# A minibinder against bacterial gluconate 2-dehydrogenase

The target was a bacterial gluconate 2-dehydrogenase, of which the chain used here may be only one domain. Its binding site combined an aromatic-rich surface of helices and loops with two stretches of strand, one close to the C-terminus.

Target sequence: MPDTFFTPHQRATVEAAMARIIPTDDTPGATEAGCVDFVDRYLSGIGYIYAKPDGSGFETLTGPSADAWRQRIEIMRRRYTEGLADLDQRARAAFGEDFVALSPERQDATLSEVEKAGSGAKASTPGESLGEPALQQTSTEVDLDFLPLLIAHTRQGFYCDPIYGGNRDRIGWTVIGFPGPASLKDVHTGRYTTLQYFAEGEADKVREFHDGL

The binder was a 94-residue protein with four strands and three helices. Strand 4 paired with the target's C-terminal strand, while helix 2 lay across the aromatic surface.

Starting binder sequence: GIILRFGGVKITIRAVKEGDKLYIQVVVDLNGKKLTIEVEVDVLRDLSNVIYLVYYVWSIVESRGYRMPPAFESDLLEKIKELAQNYNRLRDAQ

Folding the sequences together gives this model.
């Protein structure tokens, strides 16, 4: 089974768009972190969903869980295929070139057009009253339009554990000063369940309540 | 509130007010057994604290024998970040 999903053109387009979302400047951006490699592998199939707790590789999914993940991935594959085609269509309409061939300024302009076109009813999270109930159902990645989905995957690729393909050499964690776990085993064994890692010197602004856990 | 669900795990994210303090509340529900974490919104101005909160939740889920896929980690990150930023922006405007 291939470990990638994108055609060479699609991959180049995604990488260029990710560079607009987390650009290279005084610190490394999405390009150096390998964010495109993260999403290309994630969309390749169900072989890279759950890293084994010992860090030795990935669990093999079977049964209904595998079916659910295949369906989820197929939805996102369609979102990317259509979204990348739309991005190029807009780039050509506005500037006469495919997205990847545009200057950074024109790439930003093209992404802004995509954002405007997709945002007719943006979730009103900032407009939610502090006392009003929010919607019971949560947006998941499969419910996101192409650009929000790409933004989420860019950040995931930048900040997740490197075993998943991004955050190359812990670059993303280094940029923000997050020490990160030594391994996924630390996450699995609960080593991150202490408040001492939470905003050193600000632990009194964090509290927890237990009801059965 | 924002609700994330996967395999017996339910995570709820919302803003709560207590007096003049404003918190982001995360409730981790593992088949009816709950842990609630509340963080003052000003702590979450720092992205490293947002990511730490995500890892804190992830460790709770995994250490109790549940699995949290990386895609749901991204959902947590984006929703906590967005909610905290929006409420901090509203507070700063006052």
């Amino acid at each position: 089974m291939p470990d990638t999903f994108f055609t060479p053109h699609q991959r180049a387009t995604v990488e260029a768009a990710m560079a607009r979302i987390i650009p290279t400047d005084d610190t490394p951006g999405a390009t150096e972190a390998g964010c495109v490699d993260f999403v290309d592998r994630y969309l390749s199939g169900i072989g890279y969903i759950y890293a084994k707790p010992d860090g030795s590789g990935f669990e093999t999914l079977t049964g209904p869980s595998a079916d659910a993940w295949r369906q989820r991935i197929e939805i996102m594959r369609r979102r990317y295929t259509e979204g990348l085609a739309d991005l190029d269509q807009r780039a050509r309409a506005a500037f006469g070139e495919d997205f990847v061939a545009l200057s950074p300024e024109r790439q930003d302009a093209t992404l802004s057009e995509v954002e405007k076109a997709g945002s007719g009813a943006k979730a009103s999270t900032p407009g939610e009253s502090l006392g009003e109930p929010a919607l019971q159902q949560t947006s998941t990645e499969v419910d996101l339009d192409f650009l929000p989905l790409l933004i989420a995957h860019t950040r995931q690729g930048f900040y997740c554990d490197p075993i998943y393909g991004g955050n190359r050499d812990r670059i993303g964690w280094t940029v923000i000063g997050f020490p990160g776990p030594a391994s996924l085993k630390d996450v699995h064994t609960g080593r991150y369940t202490t408040l001492q890692y939470f905003a050193e010197g600000e632990a009194d602004k964090v509290r927890e309540f237990h009801d059965g856990l | 509130g924002i609700i994330l669900r996967f395999g017996g795990v339910k995570i709820t994210i919302r803003a709560v007010k207590e007096g003049d303090k404003l918190y982001i509340q995360v409730v981790v529900d593992l088949n009816g057994k709950k842990l609630t974490i509340e963080v003052e919104v000003d702590v979450l101005r720092d992205l490293s604290n947002v990511i730490y909160l995500v890892y804190y939740v992830w460790s709770i889920v995994e250490s109790r024998g549940y699995r949290m896929p990386p895609a749901f980690e991204s959902d947590l990150l984006e929703k906590i970040k967005e909610l905290a930023q929006n409420y901090n922006r509203l507070r700063d405007a006052q």

All structures and binding effects here were predicted rather than measured, and they may be mistaken. Each candidate was made from the running best and compared with it, and a mutation was carried forward only if it ranked better.

## The loop after helix 2, and helices 1 and 2

R67L replaced a loop arginine that lay against the target's Tyr50, hydrogen-bonded to the backbone of Ala51 and formed a salt bridge with Glu59. The candidate ranked worse. Leucine kept the Tyr50 contact but could make neither polar interaction, which probably accounted for the drop.

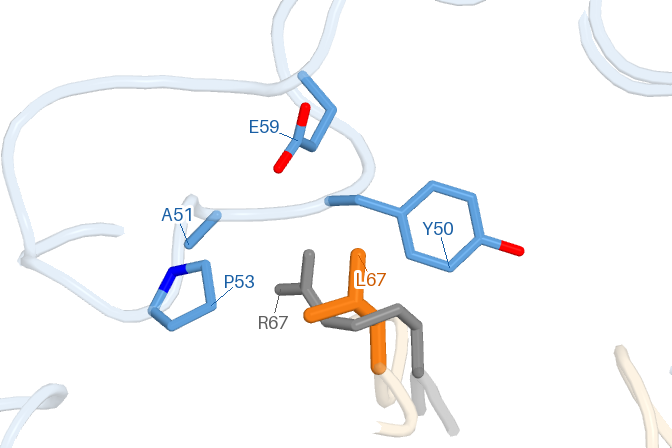
R67L beside target Tyr50, Ala51 and Glu59, with the old side chain gray, the new one orange and target residues blue. Only one of the repeated predictions is pictured each time, with dashes for its possible hydrogen bonds; the description keeps to bonds found in a majority of the models.

In helix 1, D42E lengthened an acid that was paired with target Lys205. The ranking stayed about the same. Glutamate found no lasting partner, suggesting that this salt bridge mattered little or that new contacts elsewhere made up for it.

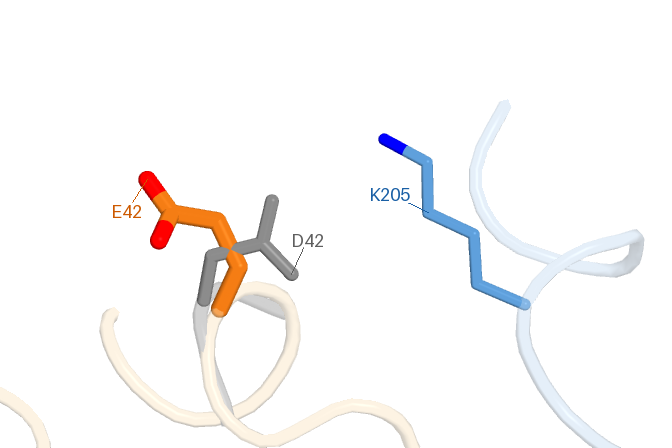
D42E with target Lys205.

L47G removed a helix 2 side chain that rested on target Tyr159 and Ile176. This ranked worse. Glycine held neither residue, and the binder shifted on the target. Lost hydrophobic contact was a likely cause, though glycine may also have loosened the helix.

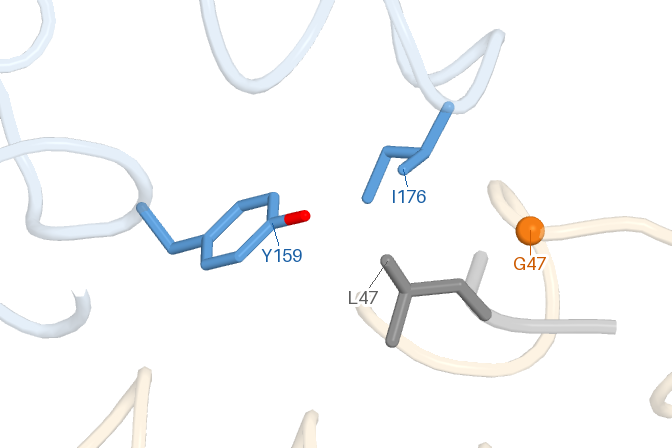
L47G beside target Tyr159 and Ile176.

## Helix 3

E82T changed a residue with no persistent contact to the target, and the candidate ranked about level with the running best. Threonine made none either, as expected for a position outside the interface.

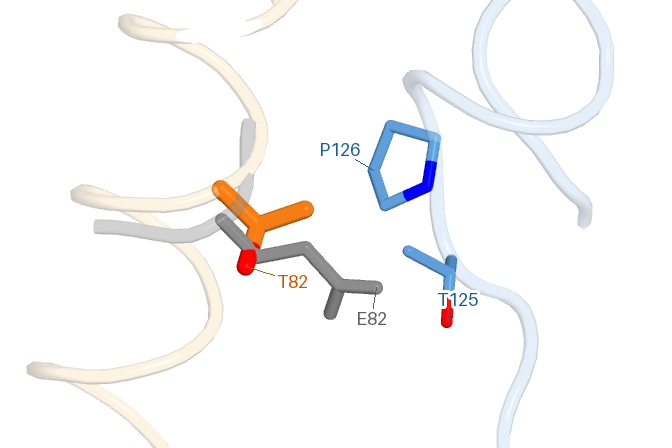
E82T with target Thr125 and Pro126.

P70A altered the start of helix 3, where proline touched target Tyr164 and its backbone hydrogen-bonded to Gln156. The ranking hardly moved. Alanine preserved both interactions and added a backbone hydrogen bond to target Ile49, so the proline ring appeared dispensable.

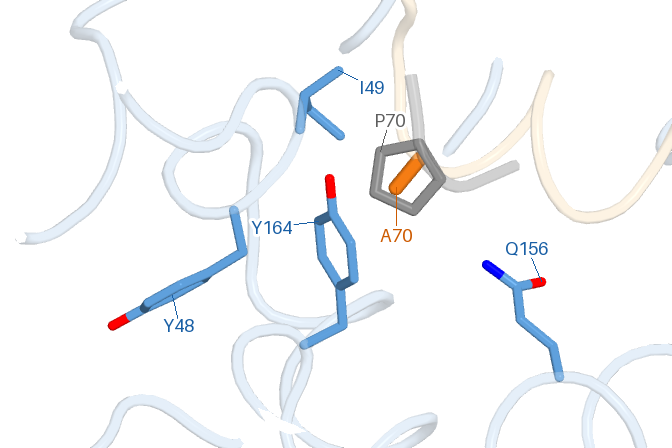
P70A among target Ile49, Gln156 and Tyr164.

## The hydrophobic face of helix 2

I51M exchanged an isoleucine nestled against target Tyr159, Ile176 and Phe178. It ranked better and became the running best. Methionine met the same residues, so the partners alone did not explain the gain. Its longer, unbranched side chain may have fitted them more comfortably, and it generally suits a helix better than isoleucine does.

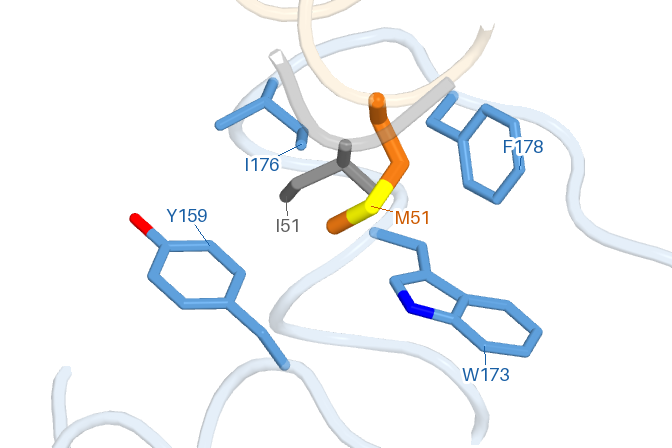
I51M among target Tyr159, Trp173, Ile176 and Phe178.

## Helix 3 and strand 4

N86Y put an aromatic ring where asparagine had no regular target partner. There was no appreciable change in rank. Tyrosine reached target Pro126, but this extra loop contact apparently counted for little.

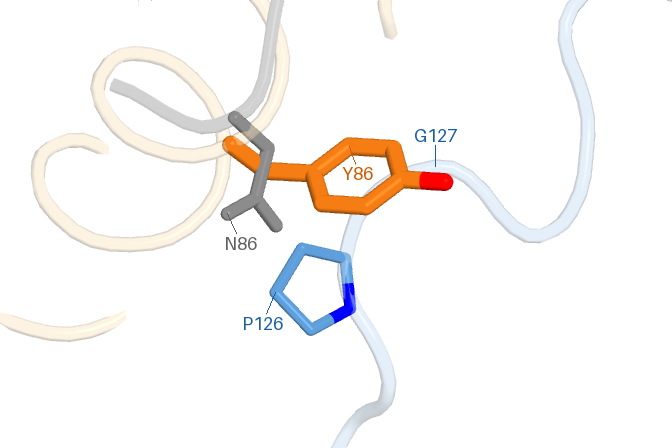
N86Y near target Pro126 and Gly127.

On strand 4, L35H replaced a leucine lying against target Glu208, His210 and Leu213. The two designs ranked about equally. Histidine stayed against His210 and hydrogen-bonded to both it and Glu208, perhaps offsetting the lost hydrophobic contact with Leu213.

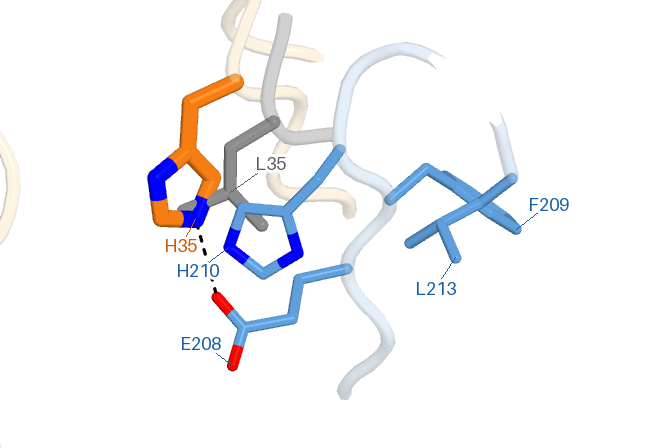
L35H alongside target Glu208, His210 and Leu213.

E73A trimmed a helix 3 glutamate that only grazed target Tyr159 and Cys160. The candidate ranked much like the running best. Alanine made no sustained contact, and there had probably been little to lose.

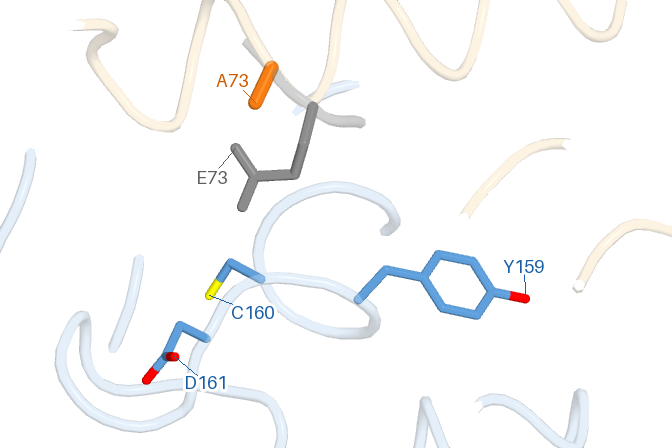
E73A near target Tyr159, Cys160 and Asp161.

## Helix 2 and the following loop

P69W introduced a bulky side chain in place of a loop proline that touched target Tyr50. It ranked neither better nor worse. The tryptophan left Tyr50 for the target's Tyr42, Trp69, Arg72 and Glu141, a broader footprint that brought no predicted gain in binding.

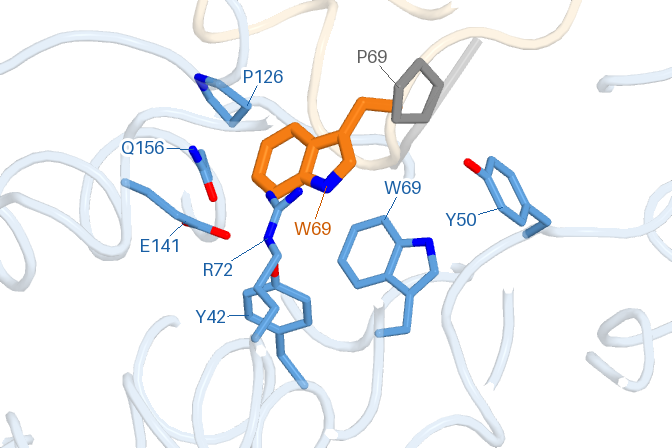
P69W among target Tyr42, Tyr50, Trp69, Arg72 and Glu141.

Y52R swapped out a helix 2 tyrosine seated against target Phe178, Pro179, Tyr197 and Phe198. The ranking was essentially unchanged. Arginine lost Pro179 but retained the aromatic partners, plausibly because its long chain and flat, charged tip can also lie against rings.

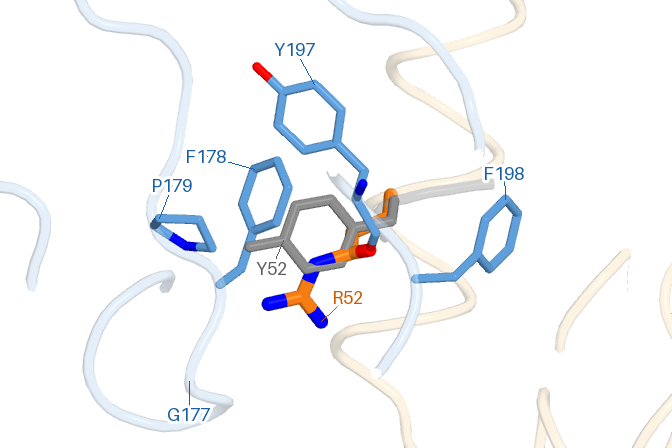
Y52R beside target Phe178, Pro179, Tyr197 and Phe198.

P69S substituted a small polar residue for the loop proline next to target Tyr50. This candidate ranked better, and P69S joined I51M in the running best. Serine touched both Tyr50 and Trp69 of the target, as proline had in the starting design. Removing proline was not sufficient, given the tryptophan result, so a residue both small and flexible may have let the loop settle more favorably.

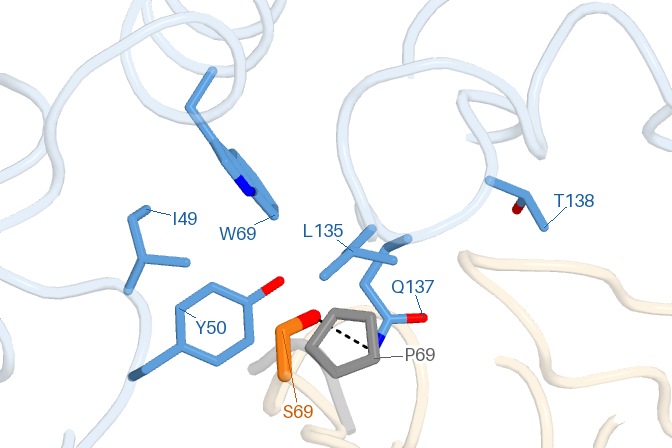
P69S near target Ile49, Tyr50 and Trp69.

## The target's C-terminus and the binder's first strand

K33M took the charge off a strand 4 position where lysine lay along target Gly212 and Leu213. The result ranked worse. Methionine kept only Leu213, and binder Leu30 and Arg64 both lost touch with that residue. The lysine may have helped position the target's tail, possibly by attracting its terminal carboxylate.

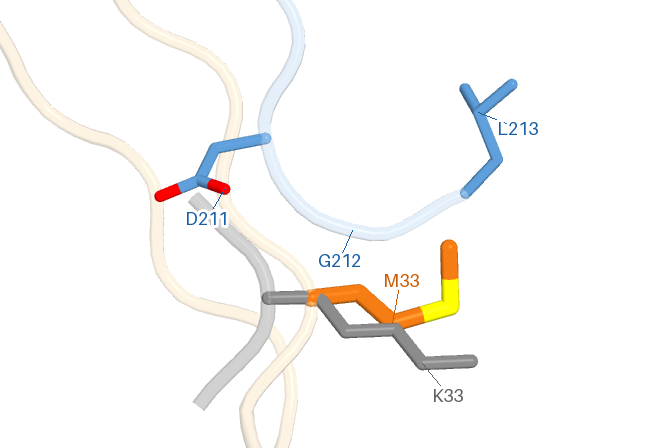
K33M alongside target Asp211, Gly212 and Leu213.

R5E reversed the charge of a strand 1 residue that just brushed target Gln137. The rank held about steady. Glutamate made the same marginal contact, suggesting little preference for either charge here.

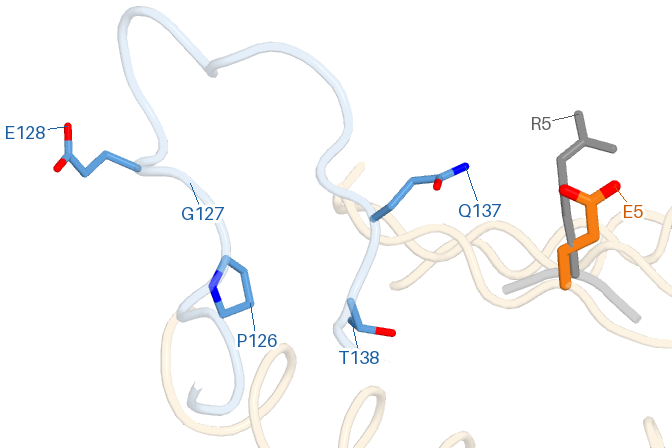
R5E near target Glu128, Gln137 and Thr138.

Near the end of helix 2, R64M replaced an arginine resting against target Leu213. It ranked worse than the running best. Methionine had no stable partner, and contacts from binder Leu30 to Leu213 and from binder Ile60 to target Thr193 also disappeared. As at position 33, a positive side chain seemed to suit the target's chain end better than a hydrophobic one.

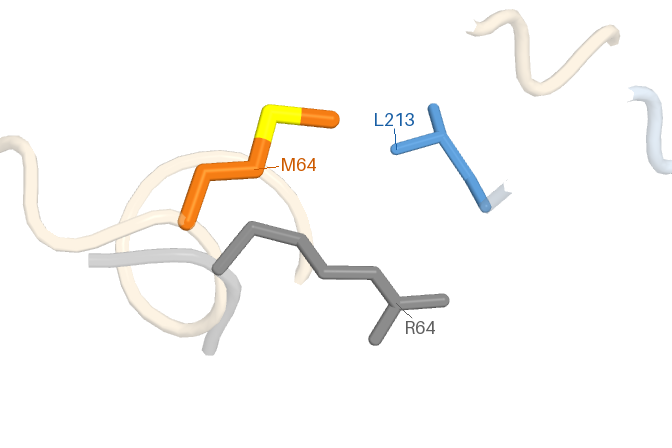
R64M with target Leu213.

## The flank of helix 2, and strand 3

W58K put a flexible, charged side chain where tryptophan touched target Val187. The candidate ranked better, and the mutation was carried forward. Lysine still met Val187, while binder Tyr52, Tyr56 and Ser63 gained contacts with target Thr194, Glu208 and Thr189, respectively, and binder Ile60 lost Thr193. Shedding the bulky ring may have allowed helix 2 to seat better.

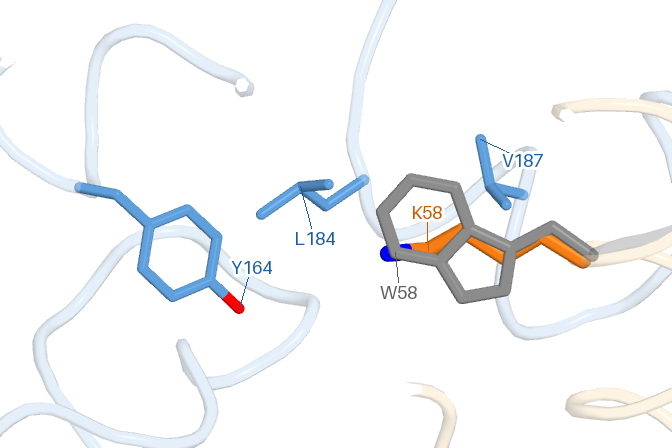
W58K near target Tyr164, Leu184 and Val187.

L30F enlarged a strand 3 leucine in contact with target Leu213. The outcome was roughly a tie. Phenylalanine only skimmed Leu213, and binder Gly1 lost its backbone hydrogen bonds to target Ala134 and Gln136. The contacts did not explain why these losses were tolerated.

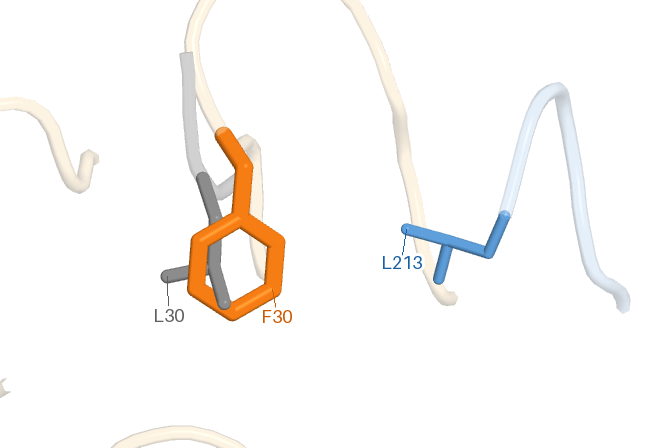
L30F with target Leu213.

## The interface as a whole

The best design overall carried I51M/W58K/P69S. It ranked far better than the start, and its interface was predicted with confidence.

Final binder sequence: GIILRFGGVKITIRAVKEGDKLYIQVVVDLNGKKLTIEVEVDVLRDLSNVMYLVYYVKSIVESRGYRMSPAFESDLLEKIKELAQNYNRLRDAQ

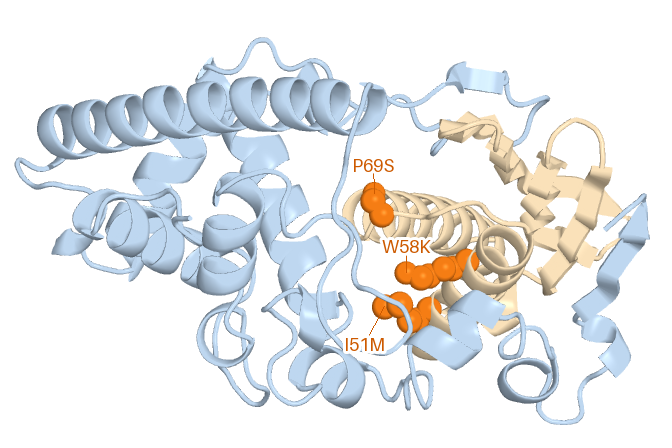
The final complex, with the target pale blue, the binder pale orange and the side chains of I51M/W58K/P69S as orange spheres.

The predictions favored a binder that paired with both target strands. Binder Lys34, Thr36, Glu38 and Glu40 made backbone hydrogen bonds along target Lys205 to Asp211, with binder Glu18 and Glu38 forming salt bridges to Arg207. Binder Gly1 and Ile3 paired with target Ala134 to Thr138.

Helix 2 supplied much of the hydrophobic contact. The favored side chains were leucine at 47 and methionine at 51, facing the target's Tyr159, Ile176 and Phe178 patch. Position 52 accepted tyrosine or arginine against the target's rings, and lysine was preferred to tryptophan at 58. Binder Tyr55 and Tyr56 also lay in the interface but were never varied.

Around that core, the predictions favored Arg67 opposite target Glu59, a small serine at binder position 69, and the basic Lys33 and Arg64 beside the target's C-terminus. They argued against glycine at 47 and against hydrophobic replacements at 33, 64 and 67, and they gave no advantage to larger aromatic side chains at 30, 69 or 86.